The target was a Dabb family protein from Dyadobacter. Its site was a largely helical surface, bordered by loops and a short stretch of strand, and the binder was a nanobody (VHH).

Target sequence: MFVHNVFFWLKEKDNEAAQQALLAGIKSLEAIESIESVYIGTPASTRRPVIDATYSFAEILVFADEAGHDVYQVHPLHKKFVEECAHLWEKVVIYDVEA

Starting nanobody: QVQLQESGGGLVQPGGSLRLSCAASGFTFGDHAMYWVRQAPEKGLEWVSTISVRFGFIYYKDSVKGRFTVSRDNAKNTLYLQMNSLKPEDAAQYYCAKLRLDGPDYYFLTENNIYRGQGTQVTVSS

Backbone model:
Amino acid sequence: MFVHNVFFWLKEKDNEAAQQALLAGIKSLEAIESIESVYIGTPASTRRPVIDATYSFAEILVFADEAGHDVYQVHPLHKKFVEECAHLWEKVVIYDVEA
Amino acid sequence: QVQLQESGGGLVQPGGSLRLSCAASGFTFGDHAMYWVRQAPEKGLEWVSTISVRFGFIYYKDSVKGRFTVSRDNAKNTLYLQMNSLKPEDAAQYYCAKLRLDGPDYYFLTENNIYRGQGTQVTVSS
């Protein structure tokens, strides 16, 4: 199992149009067949010193294996997502997990 | 071969208006999101506006929102930027841009990750 965890920081975190555009872009990735599960969210309400709640959106994609993730990375829909949304964020952090 | 050519810049007074144009060739223009970016002397590249295709969104940097309008004419392969109520802080070299998707770190809008033309100068002075 390969889990692709992506966290986005918007340049303008309180800009509703920017939030809607990024969410629409992330949701568009759901059509990519190699993705087994998609989870999209915002920071939960939990607060402790070790919790980073400063990101705007999280995207969590589950694949059967790394090959499925490699298909996702070169997929036209993923490239379109980056093309249309890259201007929205100032920071992206990715944690890829193998289980 | 992606080619982009900007025009329509010039000298205006504060509060004035300009309309920039970008002629595009070498790709299917109507299938791609397009950007306006700008660069003041000795400063980095600054994103100004995006016009998407697939999601239908038009988005602006907060400082130009309400003053600038991006549009496109897909039949003419042309991108436009209408700039109203121009301020001294808007003075820059303006470029239309398309994201390059063939690099290892294409997640950010940088000089190395875009196609752009020669640019067109916008000067705002009283």

All structures were computed rather than measured, and every statement about binding is a prediction drawn from a modelled interface. Numbering runs sequentially along each chain, not by an antibody scheme.

At the start, the binder's CDR1 and CDR2 gathered around target K80, E83, E84 and H87, with CDR2 also reaching the helix bearing target A21, A24 and G25. CDR3 covered target H78, V82 and W89. Each design was built on the best so far, called the baseline, and compared with it.

## Design 1

The change R54->I replaced a CDR2 arginine that lay against target K80 and hydrogen-bonded through its backbone to target E84. Predicted affinity rose, and this became the baseline. Isoleucine kept both contacts, so the benefit may have come from removing a positive charge beside the lysine.

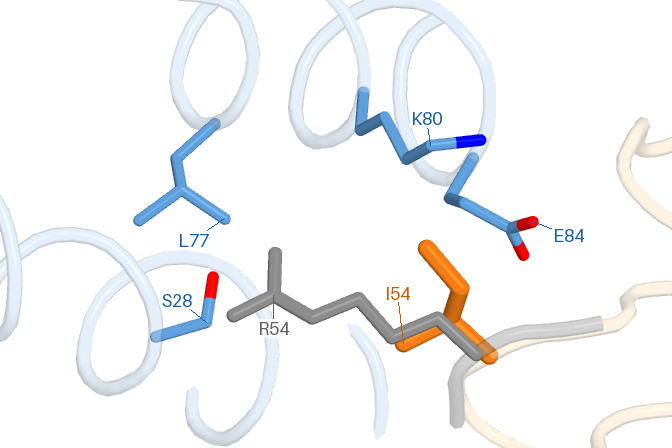
R54->I beside target K80 and E84, with the old side chain gray, the new one orange and target residues blue. The close-ups each come from a single predicted structure, whose polar contacts are dashed; the text counts only contacts that most of the models share.

## Design 2

Y35->F altered a CDR1 tyrosine that touched target H87 and hydrogen-bonded to the E83 backbone. F55->L replaced a CDR2 ring resting on target A24, G25, S28, E84 and C85. The pair was predicted to be tolerated, and the baseline stayed. F35 retained only target H87, and L55 only target A24 and G25, suggesting that the hydroxyl and the wider ring coverage were dispensable.

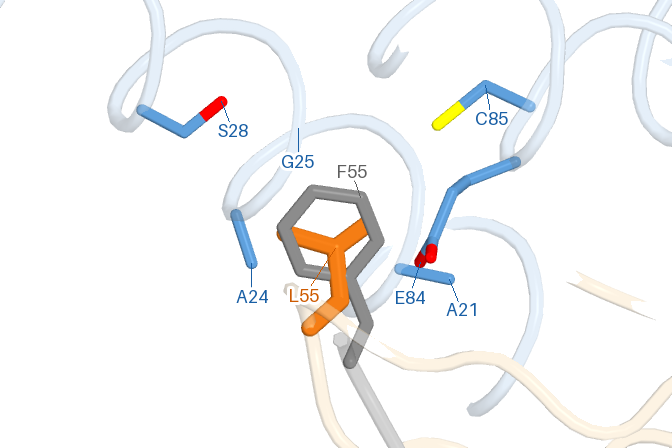
F55->L among target A24, G25, S28, E84 and C85.

## Design 3

This design combined Y35->R, T50->V, F55->T and F108->Y. Binder Y35 and F55 sat as before, T50 in CDR2 touched target H87, and F108 in CDR3 met target W89 and V92. Predicted affinity held level, and nothing was kept. R35 hydrogen-bonded to target H87 and the E83 backbone, V50 stayed on target H87, and T55 shifted to target A21. Y108 added a hydrogen bond to the target V92 backbone. New polar contacts may have offset lost packing.

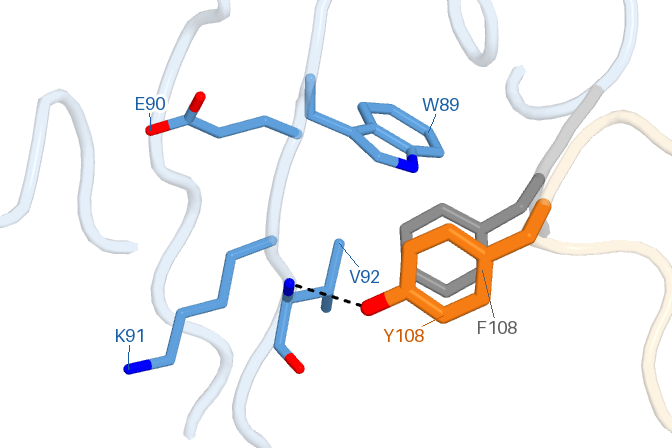
F108->Y next to target W89, E90, K91 and V92.

## Design 4

F55->R changed the ring over target A24 and G25, while L99->I changed a CDR3 leucine against target V82 and E83. The result was expected to be a weaker binder and was dropped. It could not be placed reliably on the target. Arginine may have suited the largely nonpolar patch poorly, though isoleucine's branching could also have mattered.

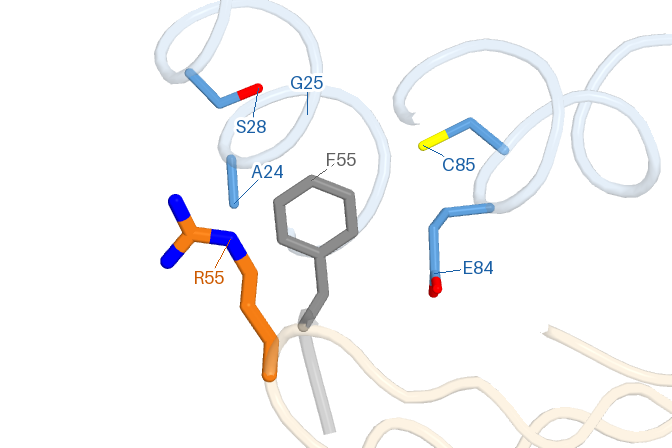
F55->R with target A24, G25, S28, E84 and C85.

## Design 5

Y35->S, S52->N, F55->E and K98->Y all involved the target's acidic pair. Binder Y35 had bonded to the backbone of target E83, and K98 in CDR3 formed a salt bridge with its side chain. In CDR2, S52 hydrogen-bonded to target E84 and F55 leaned on it. Predicted affinity fell sharply, and the baseline stood. No dependable pose emerged, but adding an acid near these glutamates while removing a lysine was plausibly unfavorable.

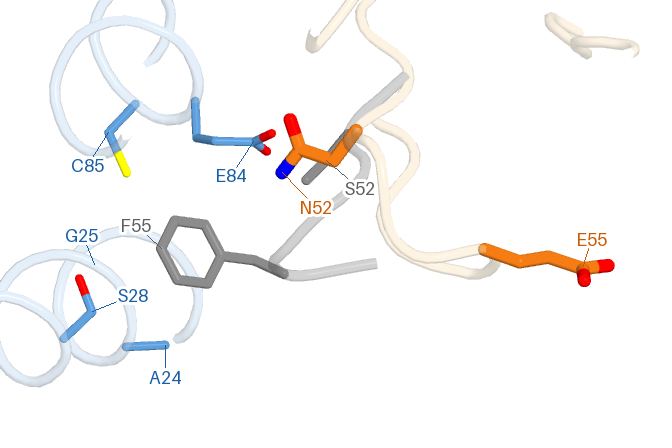
F55->E and S52->N overlaid on the baseline pose, near target A24, G25 and E84.

## Design 6

In CDR3, F108->G removed the ring on target W89 and V92, and T110->D changed a residue with no lasting target contact. The modelled interface deteriorated, so neither was retained. G108 only grazed target A86 and W89, and D110 remained unengaged. Binder Y107 also lost its hydrogen bond to target H78. New polar contacts elsewhere apparently did not make up for the missing side chain.

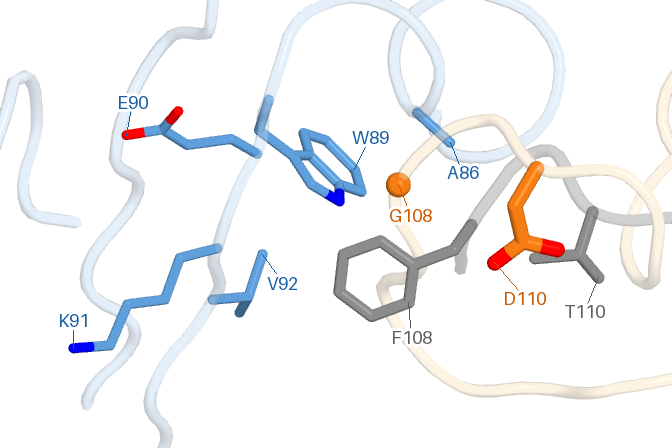
F108->G and T110->D with target A86, W89 and V92.

## Design 7

I54->D, beside target K80 and E84, was paired with F108->Y, on target W89 and V92. Together they were expected neither to help nor to hurt, leaving the baseline in place. D54 formed a salt bridge with target K80 but sat near the like charge of E84, effects that may have cancelled. Y108 touched target W89 and K91 and again bonded to the V92 backbone.

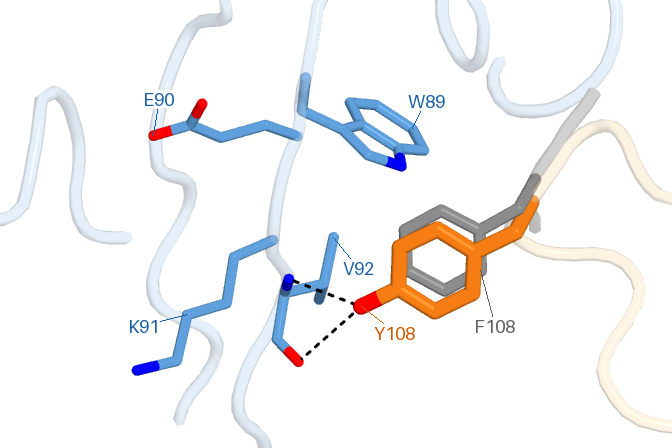
F108->Y alongside target W89, K91 and V92.

## Design 8

A33->Y enlarged a CDR1 alanine against target E83 and E84, and Y59->W enlarged a CDR2 tyrosine on target A18, H87 and L88. This was predicted to be severely damaging and was discarded. The pose was too uncertain to read, although crowding at the closely fitted alanine was one possible cause.

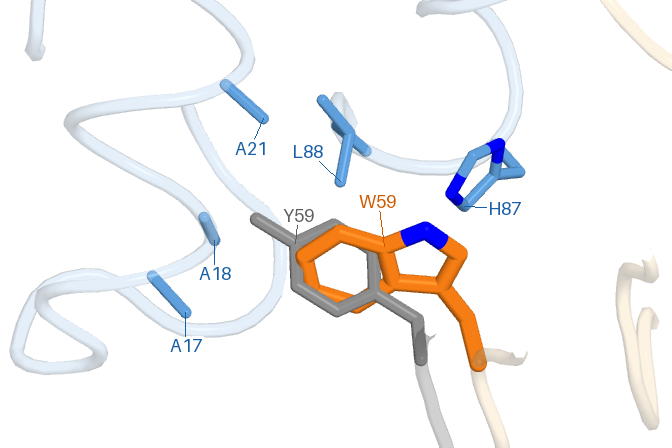
Y59->W amid target A17, A18, H87 and L88.

## Design 9

D31->E lengthened a CDR1 residue whose backbone hydrogen-bonded to target K80. Predicted affinity was essentially unchanged, and D31 stayed. Glutamate made the same bond, as might be expected of a contact that did not use the side chain.

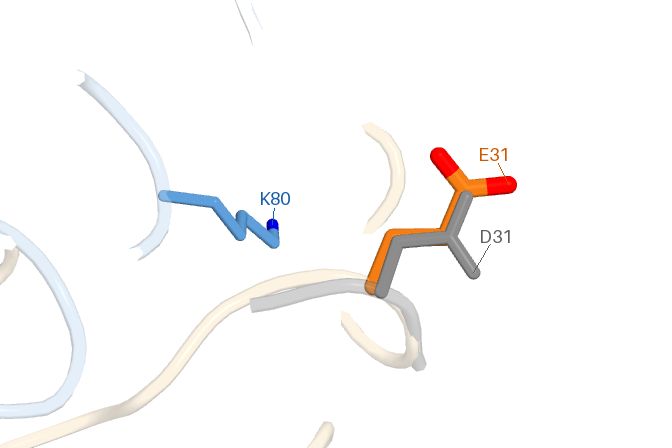
D31->E near target K80.

## Design 10

T50->N and S52->E changed the CDR2 residues touching target H87 and hydrogen-bonding to target E84, respectively. They were expected to hurt and were not adopted. The model gave no trustworthy arrangement, so repulsion between binder E52 and target E84 remained only a likely explanation.

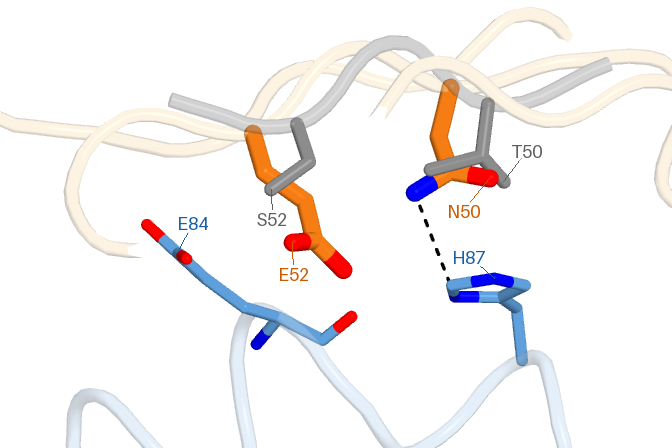
S52->E and T50->N with target E84 and H87.

## Design 11

Y107->L replaced a CDR3 tyrosine that lay on target H78, V82 and W89 and hydrogen-bonded to H78. With it came F108->Y, at target W89 and V92. The modelled interface was about as good as the baseline, which was retained. L107 kept target V82 and its backbone bond to W89. The bond from Y108 to the target V92 backbone may have compensated, or the contact with target H78 may have mattered little.

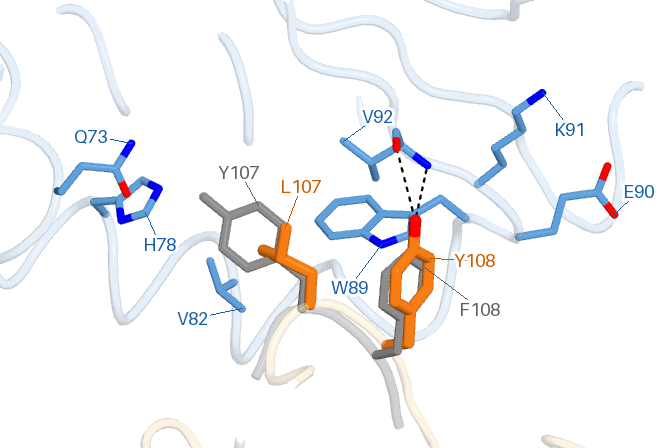
Y107->L and F108->Y by target H78, V82, W89 and V92.

## Design 12

D31->W and Y106->W put tryptophans at the backbone contact with target K80 and at a CDR3 position touching target V82. Predicted affinity fell, and both were set aside. W31 kept the backbone bond, and W106 spread onto target H78 and K79, while binder Y107 lost its hydrogen bond to H78. The larger ring may have disturbed its neighbor, but the contacts did not settle the cause.

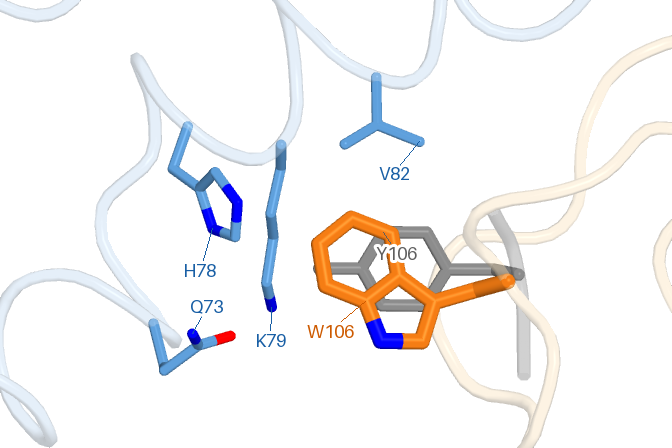
Y106->W with target Q73, H78, K79 and V82.

## Design 13

Y59->M replaced the ring on target A18, H87 and L88, and Y107->M the ring on target H78, V82 and W89. This design was expected to be a much stronger binder and became the baseline. M59 lay on target A17 and A18, while M107 kept its packing and backbone bond with target W89. Binder D62 gained contact with target E12, and binder L99 with target A86. Flexible side chains may have let the nanobody settle differently, though neither change could be credited alone.

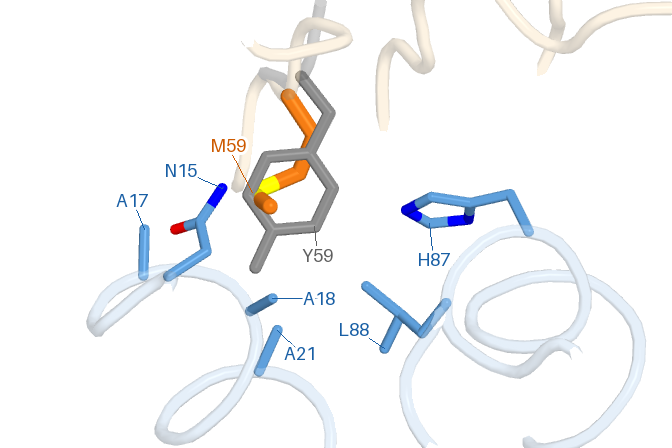
Y59->M among target A17, A18, H87 and L88.

## Design 14

L99->I changed the leucine now touching target V82, E83 and A86, and F108->N the ring on target W89, K91 and V92. The pair was predicted to be damaging and went no further. I99 reached only target E83, and N108 merely brushed target W89. Reduced nonpolar packing across CDR3 was the probable cost.

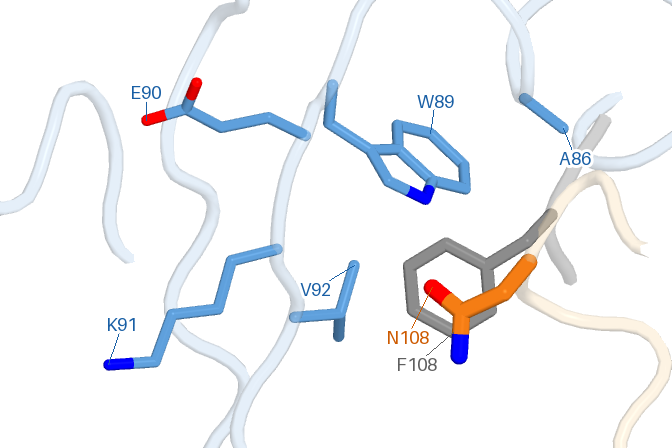
F108->N near target A86, W89, K91 and V92.

## Design 15

A33->N and S52->H enlarged two residues at target E84, which the alanine touched and the serine hydrogen-bonded. The modelled interface deteriorated greatly, and the baseline held. No reliable contacts could be assigned, but there may have been too little room around the glutamate.

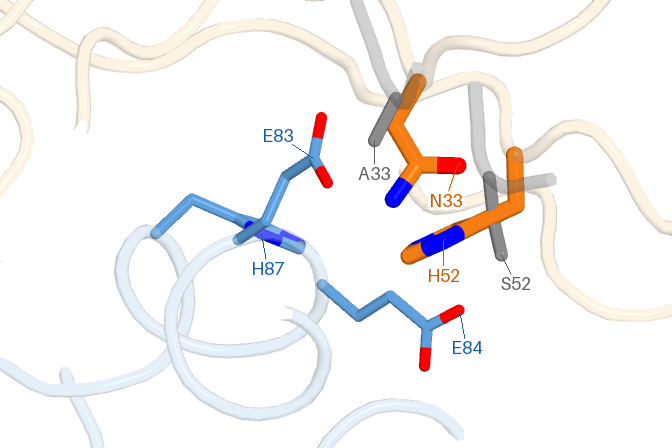
A33->N and S52->H beside target E83, E84 and H87.

## Design 16

The changes were T50->E, F55->Q, M59->K and L109->W. Binder T50 and CDR3 residue L109 had contacted target H87, F55 covered target G25, S28, E84 and C85, and M59 met target A17 and A18. A far weaker binder was expected, and none was kept. Its placement was unresolved. Polar groups on nonpolar patches, or bulk beside the histidine, could have been responsible.

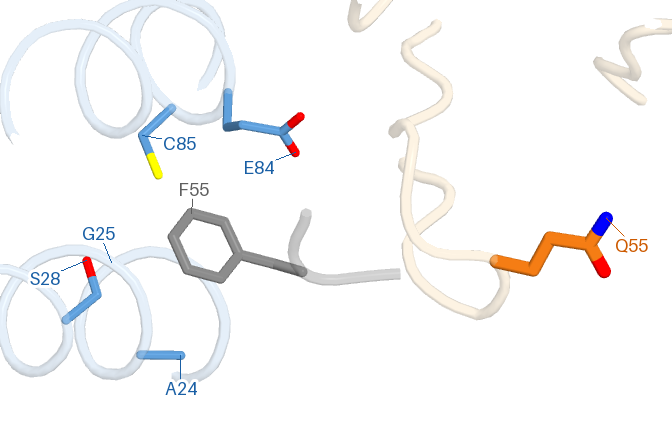
F55->Q overlaid on the baseline pose, with target G25, S28, E84 and C85.

## Design 17

F55->L, over target G25, S28, E84 and C85, was joined by L99->M, against target V82, E83 and A86. The combination was predicted to be advantageous and became the baseline. L55 rested on target A24 and G25 and bonded through its backbone to E84, while M99 touched target E83 and A86. Binder A33 gained a backbone bond to target E83. Since F55->L had appeared in a neutral design, the gain may have depended on M99 or the altered surroundings.

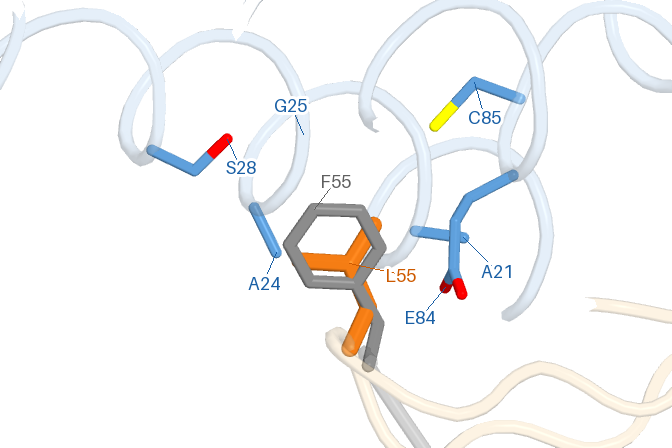
F55->L next to target A24, G25 and E84.

## Design 18

Y35->F and F108->M accompanied the reversions M59->Y and M107->Y. Binder Y35 had contacted target E83 and H87, and F108 target W89, K91 and V92. M59 lay on target A17, A18 and H87, and M107 on target V82 and W89. Predicted affinity rose, and all four were kept.

F35 retained target H87, and M108 only target K91. Y59 hydrogen-bonded to target E12, and Y107 to target Q73 and H78. In the framework, Y60 gained a backbone bond to target N15 and K61 a salt bridge with target E12. These gains may have outweighed hydrogen bonds lost at target E83 and E84. The value of the tyrosines seemed to depend on the changes around them.

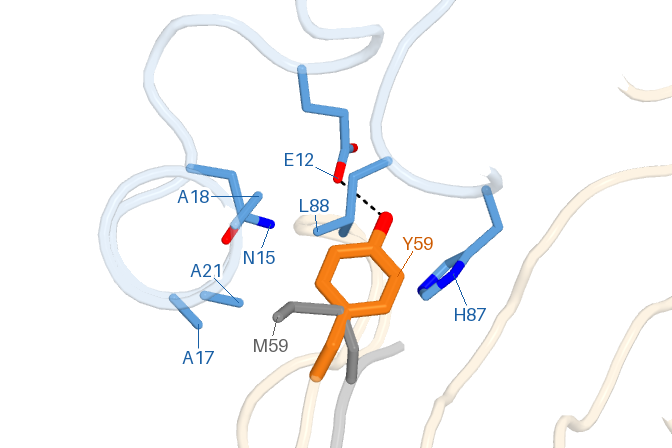
M59->Y with target E12, N15, A18, H87 and L88.

## What the predictions favored

Design 18 was the best overall, with a confidently modelled interface and much higher predicted affinity than the start. It carried Y35->F, R54->I, F55->L, L99->M and F108->M.

Final nanobody: QVQLQESGGGLVQPGGSLRLSCAASGFTFGDHAMFWVRQAPEKGLEWVSTISVILGFIYYKDSVKGRFTVSRDNAKNTLYLQMNSLKPEDAAQYYCAKMRLDGPDYYMLTENNIYRGQGTQVTVSS

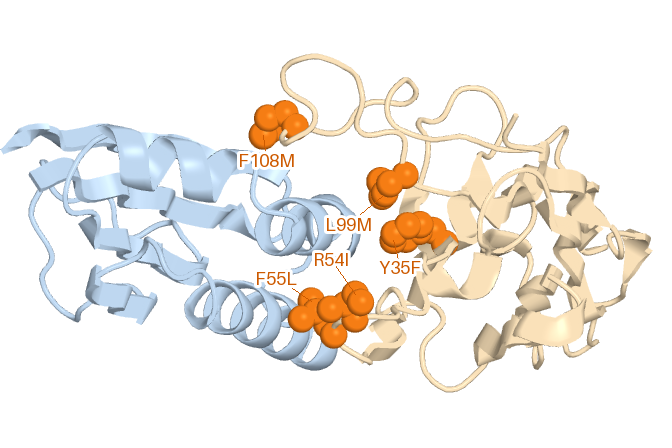
The whole final complex, with the target pale blue, the binder pale orange and side chains that differ from the start as orange spheres.

The modelled interface centered on target K80, E83, E84 and H87, held by backbone hydrogen bonds from binder positions 31 and 53 to 55 and by packing from 35, 47, 50 and 59. The predictions favored small residues at binder 33 and 52, isoleucine over arginine at 54, and nonpolar side chains such as leucine at 55 and methionine at 99. Tyrosine or methionine served at binder 59, near target A18, and at 107, near target W89, depending on context. Binder 108 suited an aromatic residue or methionine, long enough to reach the target strand.

The predictions disfavored designs with larger residues at binder 33 or 52, charged or long polar residues at 55, asparagine or glutamate at 50, isoleucine at 99, or a short side chain at 108. Each of those was tested alongside other changes, so these cautions remained inferences.